Side-chain substitutions in a minibinder for cysteine dioxygenase

The target is cysteine dioxygenase from Actinomycetes: MTVDVPLRPATRTSTRTSTRTSTRTAARADVAVAPAATTSPVPLGADELAALVRSLADRPDVWRPLVQFTEGERWWTRLDAPDGVDVWLLSWLPAQGTEPHDHGDSTAAFTIVAGTLTEVRPDADGRLVPQDFTTGRTQTVATGQIHDVLNVGTEPAVSIHAYSPPLNRMTYYRSTPDGLVPSRTVETTEPEE

The starting minibinder is: MIAYYIERIIIYLPDGGYYKFIFFIRINKDNPKKLYVLAYINKFDKNGKFLSQKKERFIIYLN

Backbone model:
Amino acid sequence: MTVDVPLRPATRTSTRTSTRTSTRTAARADVAVAPAATTSPVPLGADELAALVRSLADRPDVWRPLVQFTEGERWWTRLDAPDGVDVWLLSWLPAQGTEPHDHGDSTAAFTIVAGTLTEVRPDADGRLVPQDFTTGRTQTVATGQIHDVLNVGTEPAVSIHAYSPPLNRMTYYRSTPDGLVPSRTVETTEPEE
Amino acid sequence: MIAYYIERIIIYLPDGGYYKFIFFIRINKDNPKKLYVLAYINKFDKNGKFLSQKKERFIIYLN
């Protein structure tokens, strides 16, 4: 018997964002050529995203004052991020979680800044494998990788997630006797329920 | 072949409180007589406040 619990976005995102303009060095320092047009940001890879979320985790002055918890659905908000990257701060009360899903064209990484989360992935044989991630642990999520994340513990958890390119699509999956199959695809730029 | 399922069930109590169950279920599809279950049983009051958790491991024997 399969029960799908839809993930519902926390639409109460209230973020005080400060914008920083920095001098860039991506010049074609090749001299007498015309200035290059502004280019689109290059997506960050998994290791770069992992480093980014770890660096943010090491800044509790940035994320800790923002954290809230909501009954029912997960609480979330955006953090400041480089161009071409989305960064979210999420909280997870006991029994809050996602469904099996991917991140469309995006690569992701996440790190645990409080409590413990369980990530579930299919392995090469299609078996669903849970793994616990305690505070300080970081995981990368390759493009197309299906995973599910839950708080199966008894204490609240908090995590920081980064996506590159910025998230614009998620496919959700359901279990069948033959493995995970797509159940729906949602075009979104936010955590979906 | 081993198949895995994750099931979520909510059972409401008469006082408005409820349980959320999270089941990790494993079955050998080549010998599908046993379901191996790990259950997280989470209790909530009527306002959605988490009260307690119980973990259970058991086997359901099928026909």

All structures and outcomes here are computed predictions, not assay measurements.

Problem: The binder's Tyr40, in its third strand, rests on target Val152. Is Tyr40→Thr predicted to bind more strongly or more weakly than the starting design?

Solution: More weakly, so the start remains the working design. The mutant cannot be placed reliably on the target, but threonine is probably too short to cover the valine.

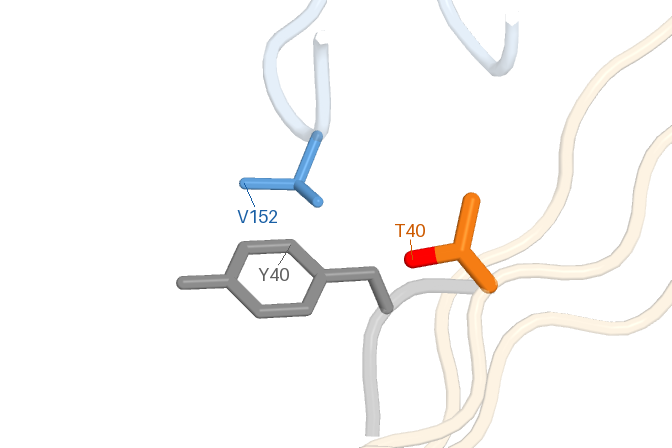
Tyr40→Thr beside target Val152, with the old side chain gray, the new one orange and the target blue. Each close-up shows one of several predicted models, with close polar atoms joined by dashes; a bond that most other predictions lack is treated as absent in the text.

Problem: Binder Ile2 and Tyr4 both touch target Arg127, and Tyr4 also meets Leu128. What would you anticipate from Ile2→Trp + Tyr4→Trp?

Solution: A predicted decline, with no dependable binding geometry. Two bulky indoles may crowd this target strand, though either alone could be responsible.

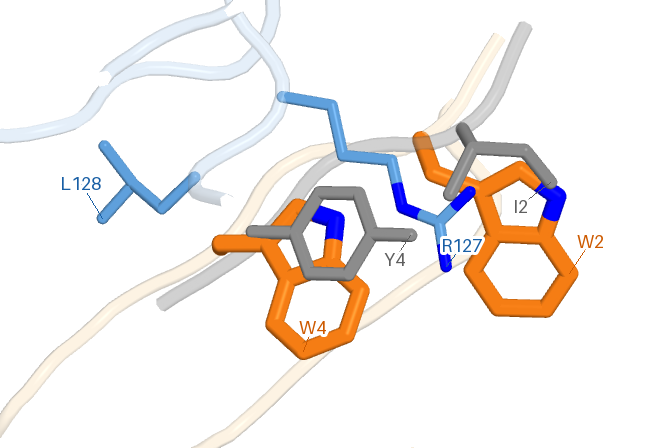
Ile2→Trp + Tyr4→Trp with target Arg127 and Leu128.

Problem: Arg8, in the binder's first strand, forms a salt bridge with target Asp148 and a hydrogen bond to the backbone of target Thr98. What does Arg8→Glu do to binding?

Solution: Predicted binding weakens. The new contacts are uncertain, but glutamate cannot donate that hydrogen bond and would likely repel Asp148.

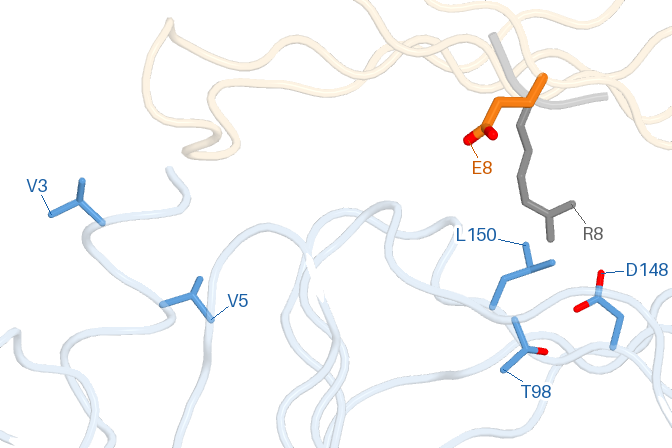
Arg8→Glu among target residues including Thr98, Asp148 and Leu150.

Problem: Binder Phe24 lies against target Val152, while binder Gln53 hydrogen-bonds to that valine's backbone and touches target Thr154. Is Phe24→Leu + Gln53→Leu tolerated without loss of affinity?

Solution: No, predicted affinity falls, and the placement is unclear. Leucine's side chain cannot hydrogen-bond, although losing the aromatic ring may also matter.

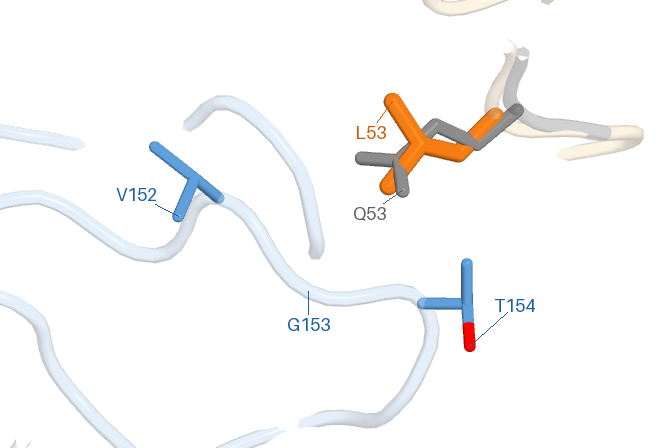
Gln53→Leu laid onto the earlier pose, with target Val152, Gly153 and Thr154.

Problem: Binder Phe24 contacts target Val152, and Lys49, in a binder loop, only grazes target Glu71. Is Phe24→Leu + Lys49→Asn harmful or helpful to the complex?

Solution: Harmful in the prediction, which offers no trustworthy arrangement. Both mutants carrying Leu24 fare worse, hinting that the ring is useful, but neither isolates it.

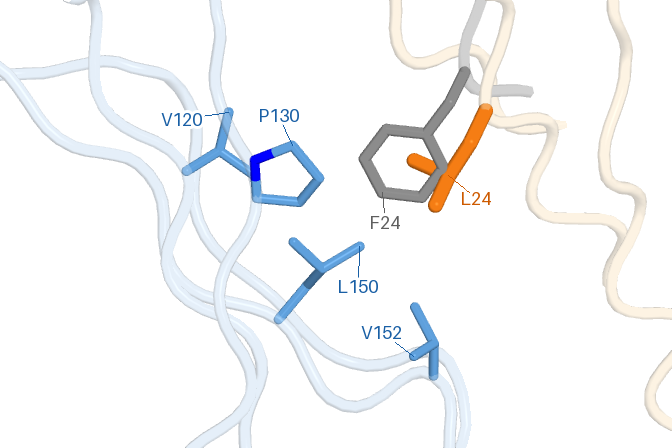
Phe24→Leu with target Val120, Pro130, Leu150 and Val152.

Problem: Binder Ile9 has no consistent target contact, whereas Gln53 engages target Val152 and Thr154. Does Ile9→Leu + Gln53→Thr make a stronger or a weaker binder?

Solution: A weaker one, as modelled, with its contacts unresolved. Threonine is polar but may not reach the backbone as glutamine does. An effect from Leu9 remains possible.

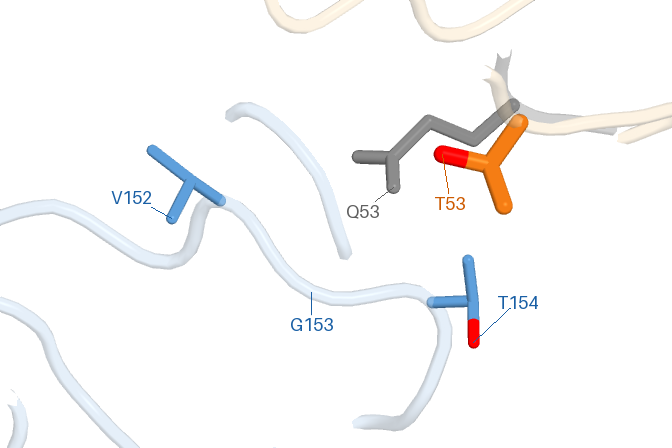
Gln53→Thr laid onto the earlier pose, with target Val152, Gly153 and Thr154.

Problem: Binder Tyr4 leans on target Arg127 and Leu128, and binder Gln53 bonds to target Val152. What would you expect from Tyr4→Ile + Gln53→Ser?

Solution: A decline in predicted binding, without a convincing pose. Serine's short reach could cost the hydrogen bond, but its effect cannot be separated from that of Ile4.

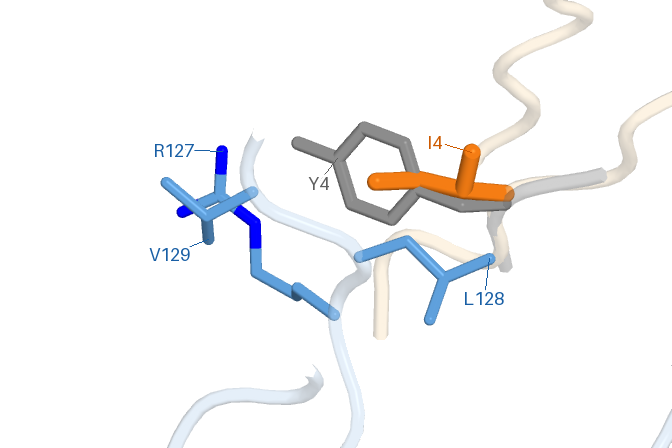
Tyr4→Ile laid onto the earlier pose, with target Arg127, Leu128 and Val129.

Problem: Ile6, in the binder's first strand, sits against target Val120, while loop residue Gly48 skims target Glu71. What consequence does Ile6→Ser + Gly48→Ala have?

Solution: Computed binding weakens, and the geometry is in doubt. Serine may give up a hydrophobic contact, or alanine may strain a loop that suits glycine.

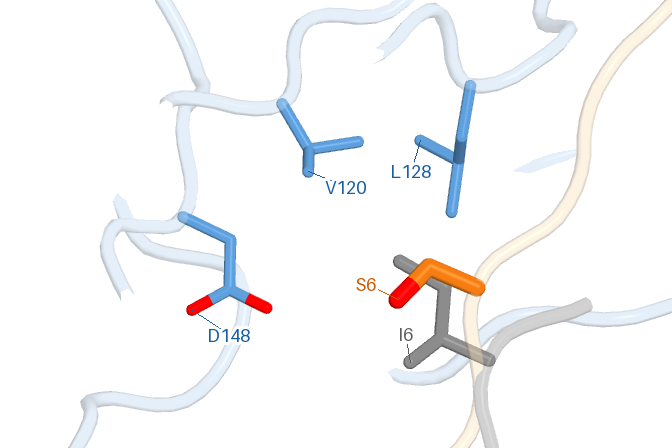
Ile6→Ser with target Val120, Leu128 and Asp148.

Problem: Phe44, in the binder's third strand, covers target Ala95. Is Phe44→Lys tolerated?

Solution: No, predicted affinity drops. No reliable complex emerges, but a flexible, charged side chain is probably a poor replacement for a ring against alanine's methyl group.

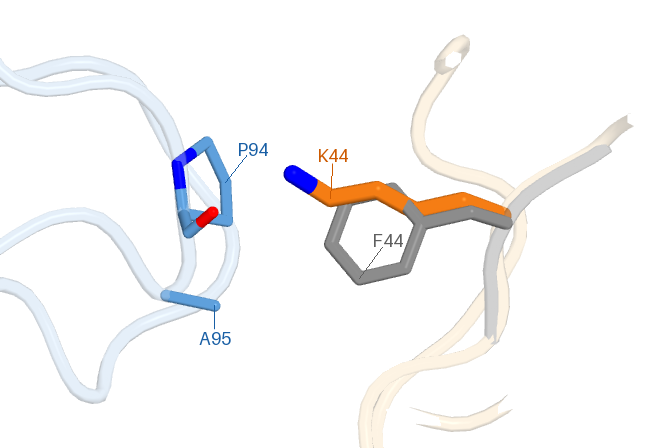
Phe44→Lys laid onto the earlier pose, with target Pro94 and Ala95.

Problem: Binder Ile10 makes no lasting target contact, and Lys20, in the second strand, touches target Ala95. Is Ile10→Thr + Lys20→Ile harmful or helpful?

Solution: Neither. The prediction is roughly neutral, so the working design stays unchanged. The binder shifts, with Ile20 still on Ala95 and Thr10 lacking a steady partner. That alanine contact apparently needs no positive charge.

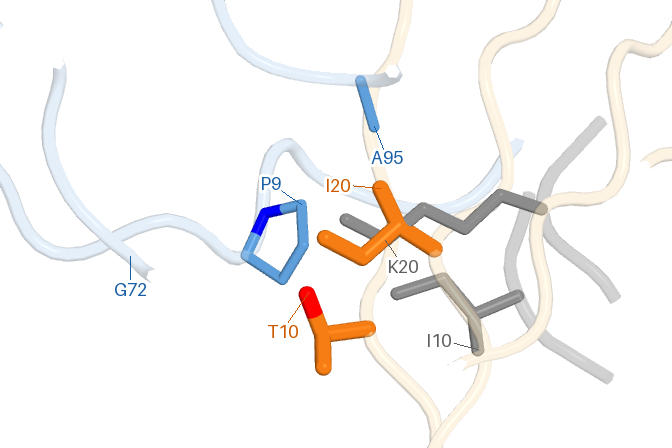
Ile10→Thr + Lys20→Ile with target Pro9, Gly72 and Ala95.

Problem: The binder's terminal Met1 brushes target Asp125, while Ile10 has no regular target partner. Is Met1→Phe + Ile10→Thr a stronger or a weaker binder than the working design?

Solution: A stronger one by prediction, and both substitutions carry forward. Phe1 only lightly meets target Leu128 and Pro130, and Thr10 gains no steady contact, so the contacts do not explain the improvement.

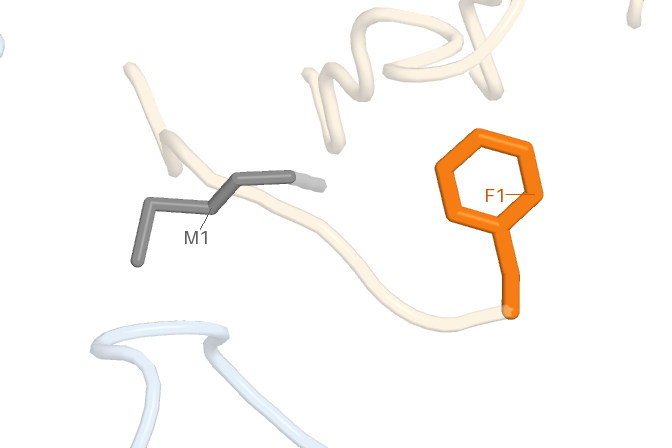
Met1→Phe, with the old binder laid onto the new pose.

Problem: Binder Lys20 still rests on target Ala95. What would you anticipate from Lys20→Tyr?

Solution: A predicted decline, with no secure placement. A site that accepts lysine or isoleucine may lack room for a large, rigid ring.

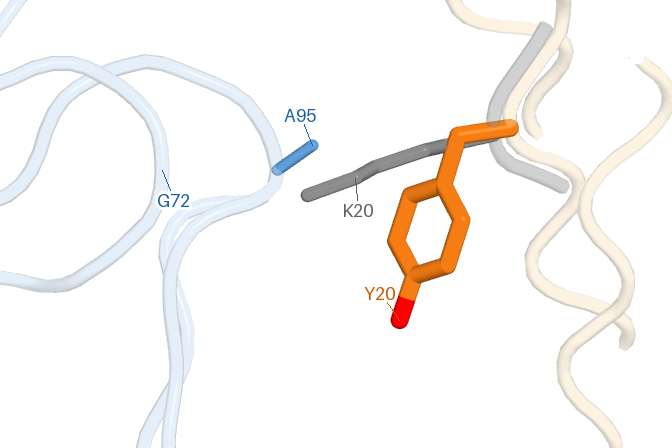
Lys20→Tyr laid onto the earlier pose, with target Gly72 and Ala95.

Problem: Binder Ile2 lies along target Arg127, and binder Gln53 contacts target Thr154 and the Val152 backbone. How does Ile2→Glu + Gln53→Leu affect binding?

Solution: Predicted binding becomes much weaker, and the new contacts cannot be trusted. Lost nonpolar packing at position 2 and a lost hydrogen bond at position 53 could both contribute.

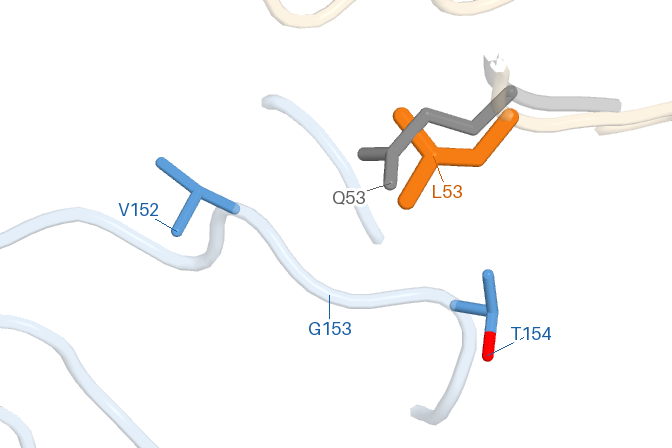
Gln53→Leu with target Val152, Gly153 and Thr154.

Problem: Tyr4, in the binder's first strand, lies against target Arg127. Is Tyr4→Asp tolerated without loss of affinity?

Solution: Yes, and predicted affinity improves greatly, so Asp4 joins the working design. The binder repositions, and Asp4 keeps the Arg127 contact while adding a salt bridge to it. Pairing opposite charges is the likely reason this single substitution helps.

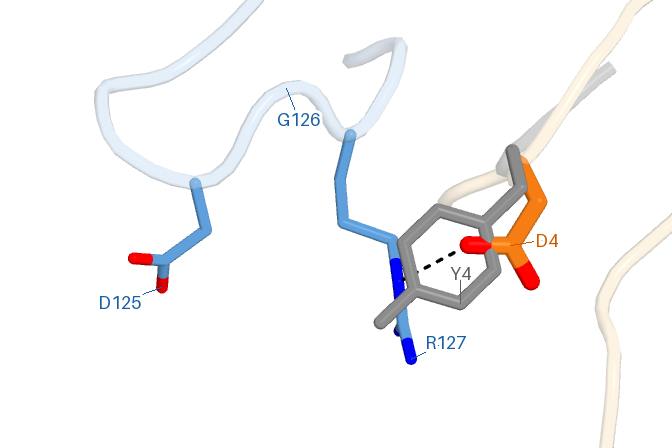
Tyr4→Asp with target Asp125, Gly126 and Arg127.

Problem: Binder Ile11 has no persistent target contact, and binder Lys20 touches target Ala95. Is Ile11→Glu + Lys20→Ile harmful or helpful?

Solution: Helpful, as computed, and both are kept. Ile20 stays on Ala95, while Glu11 finds no steady partner. Binder Ile22 picks up contact with Ala95, and binder Arg8 trades target Thr98 and Asp148 for a hydrogen bond to the Ala95 backbone. A closer fit around that alanine may explain the gain, but neither substitution can claim it alone.

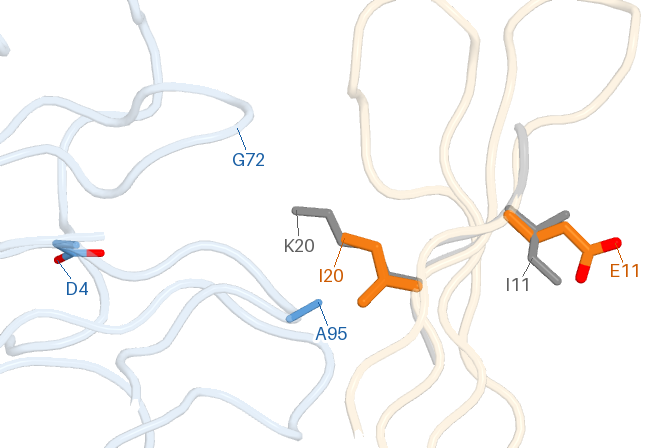
Ile11→Glu + Lys20→Ile with the target's Asp4, Gly72 and Ala95.

Problem: Tyr5, in the binder's first strand, spans target Ser175, Thr176 and Pro177. Does Tyr5→Leu give a stronger or a weaker binder?

Solution: A weaker one in the prediction, so Tyr5 stays. Leucine retains Ser175 and Thr176 but loses Pro177, while binder Phe24 gains contact with target Val152. Aromatic rings often stack well on proline, which may be what leucine lacks.

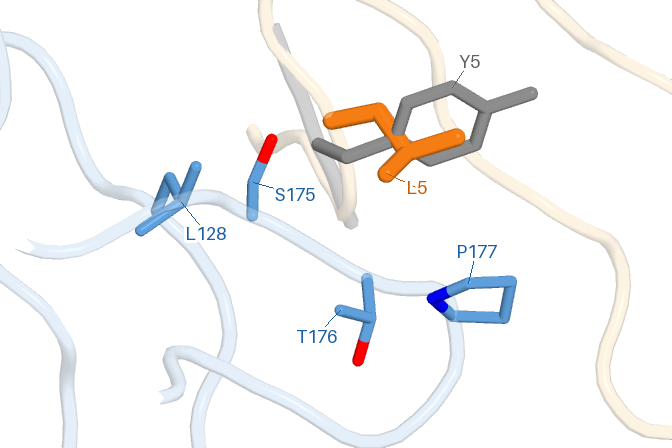
Tyr5→Leu with target Leu128, Ser175, Thr176 and Pro177.

The best design overall carries Met1→Phe + Tyr4→Asp + Ile10→Thr + Ile11→Glu + Lys20→Ile. It has a confidently modelled interface and is predicted to bind far better than the start: FIADYIERITEYLPDGGYYIFIFFIRINKDNPKKLYVLAYINKFDKNGKFLSQKKERFIIYLN

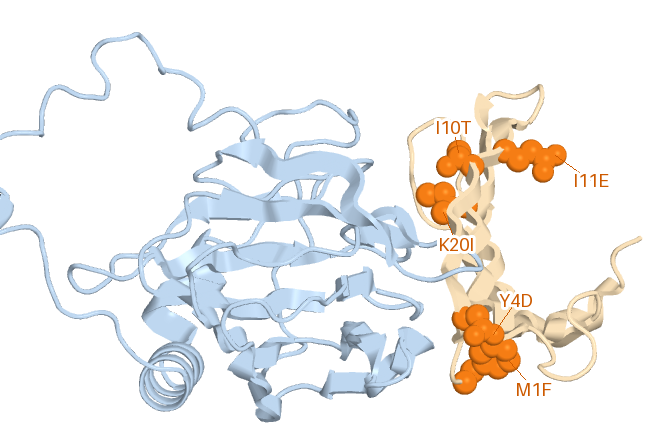
The final complex, with the target pale blue, the binder pale orange and side chains that differ from the start as orange spheres.

The predictions favor aspartate at binder position 4, facing target Arg127, and an aromatic ring at position 5, reaching target Pro177. Nearby, the backbones of binder Ala3 and Ile6 hydrogen-bond to target Leu128 and Ser175, respectively. Isoleucine seems preferable at positions 2 and 6, though that evidence comes from paired substitutions.

Around target Ala95, they favor a largely nonpolar cover of binder Ile20, Ile22 and Phe44, joined by Asn42, with Arg8 donating a hydrogen bond. Binder Tyr40 covers target Val152, Phe50 meets target Pro94 and Thr154, and Phe24 ends up on target Pro130. Binder Gln53 has the length and amide group to bond to the backbone of target Val152 and Gly153, and every mutant replacing it fares worse, always alongside another change.

The predictions argue against a negative charge at position 8, tyrosine at position 20, and trading the rings at positions 5, 40 and 44 for smaller or charged side chains.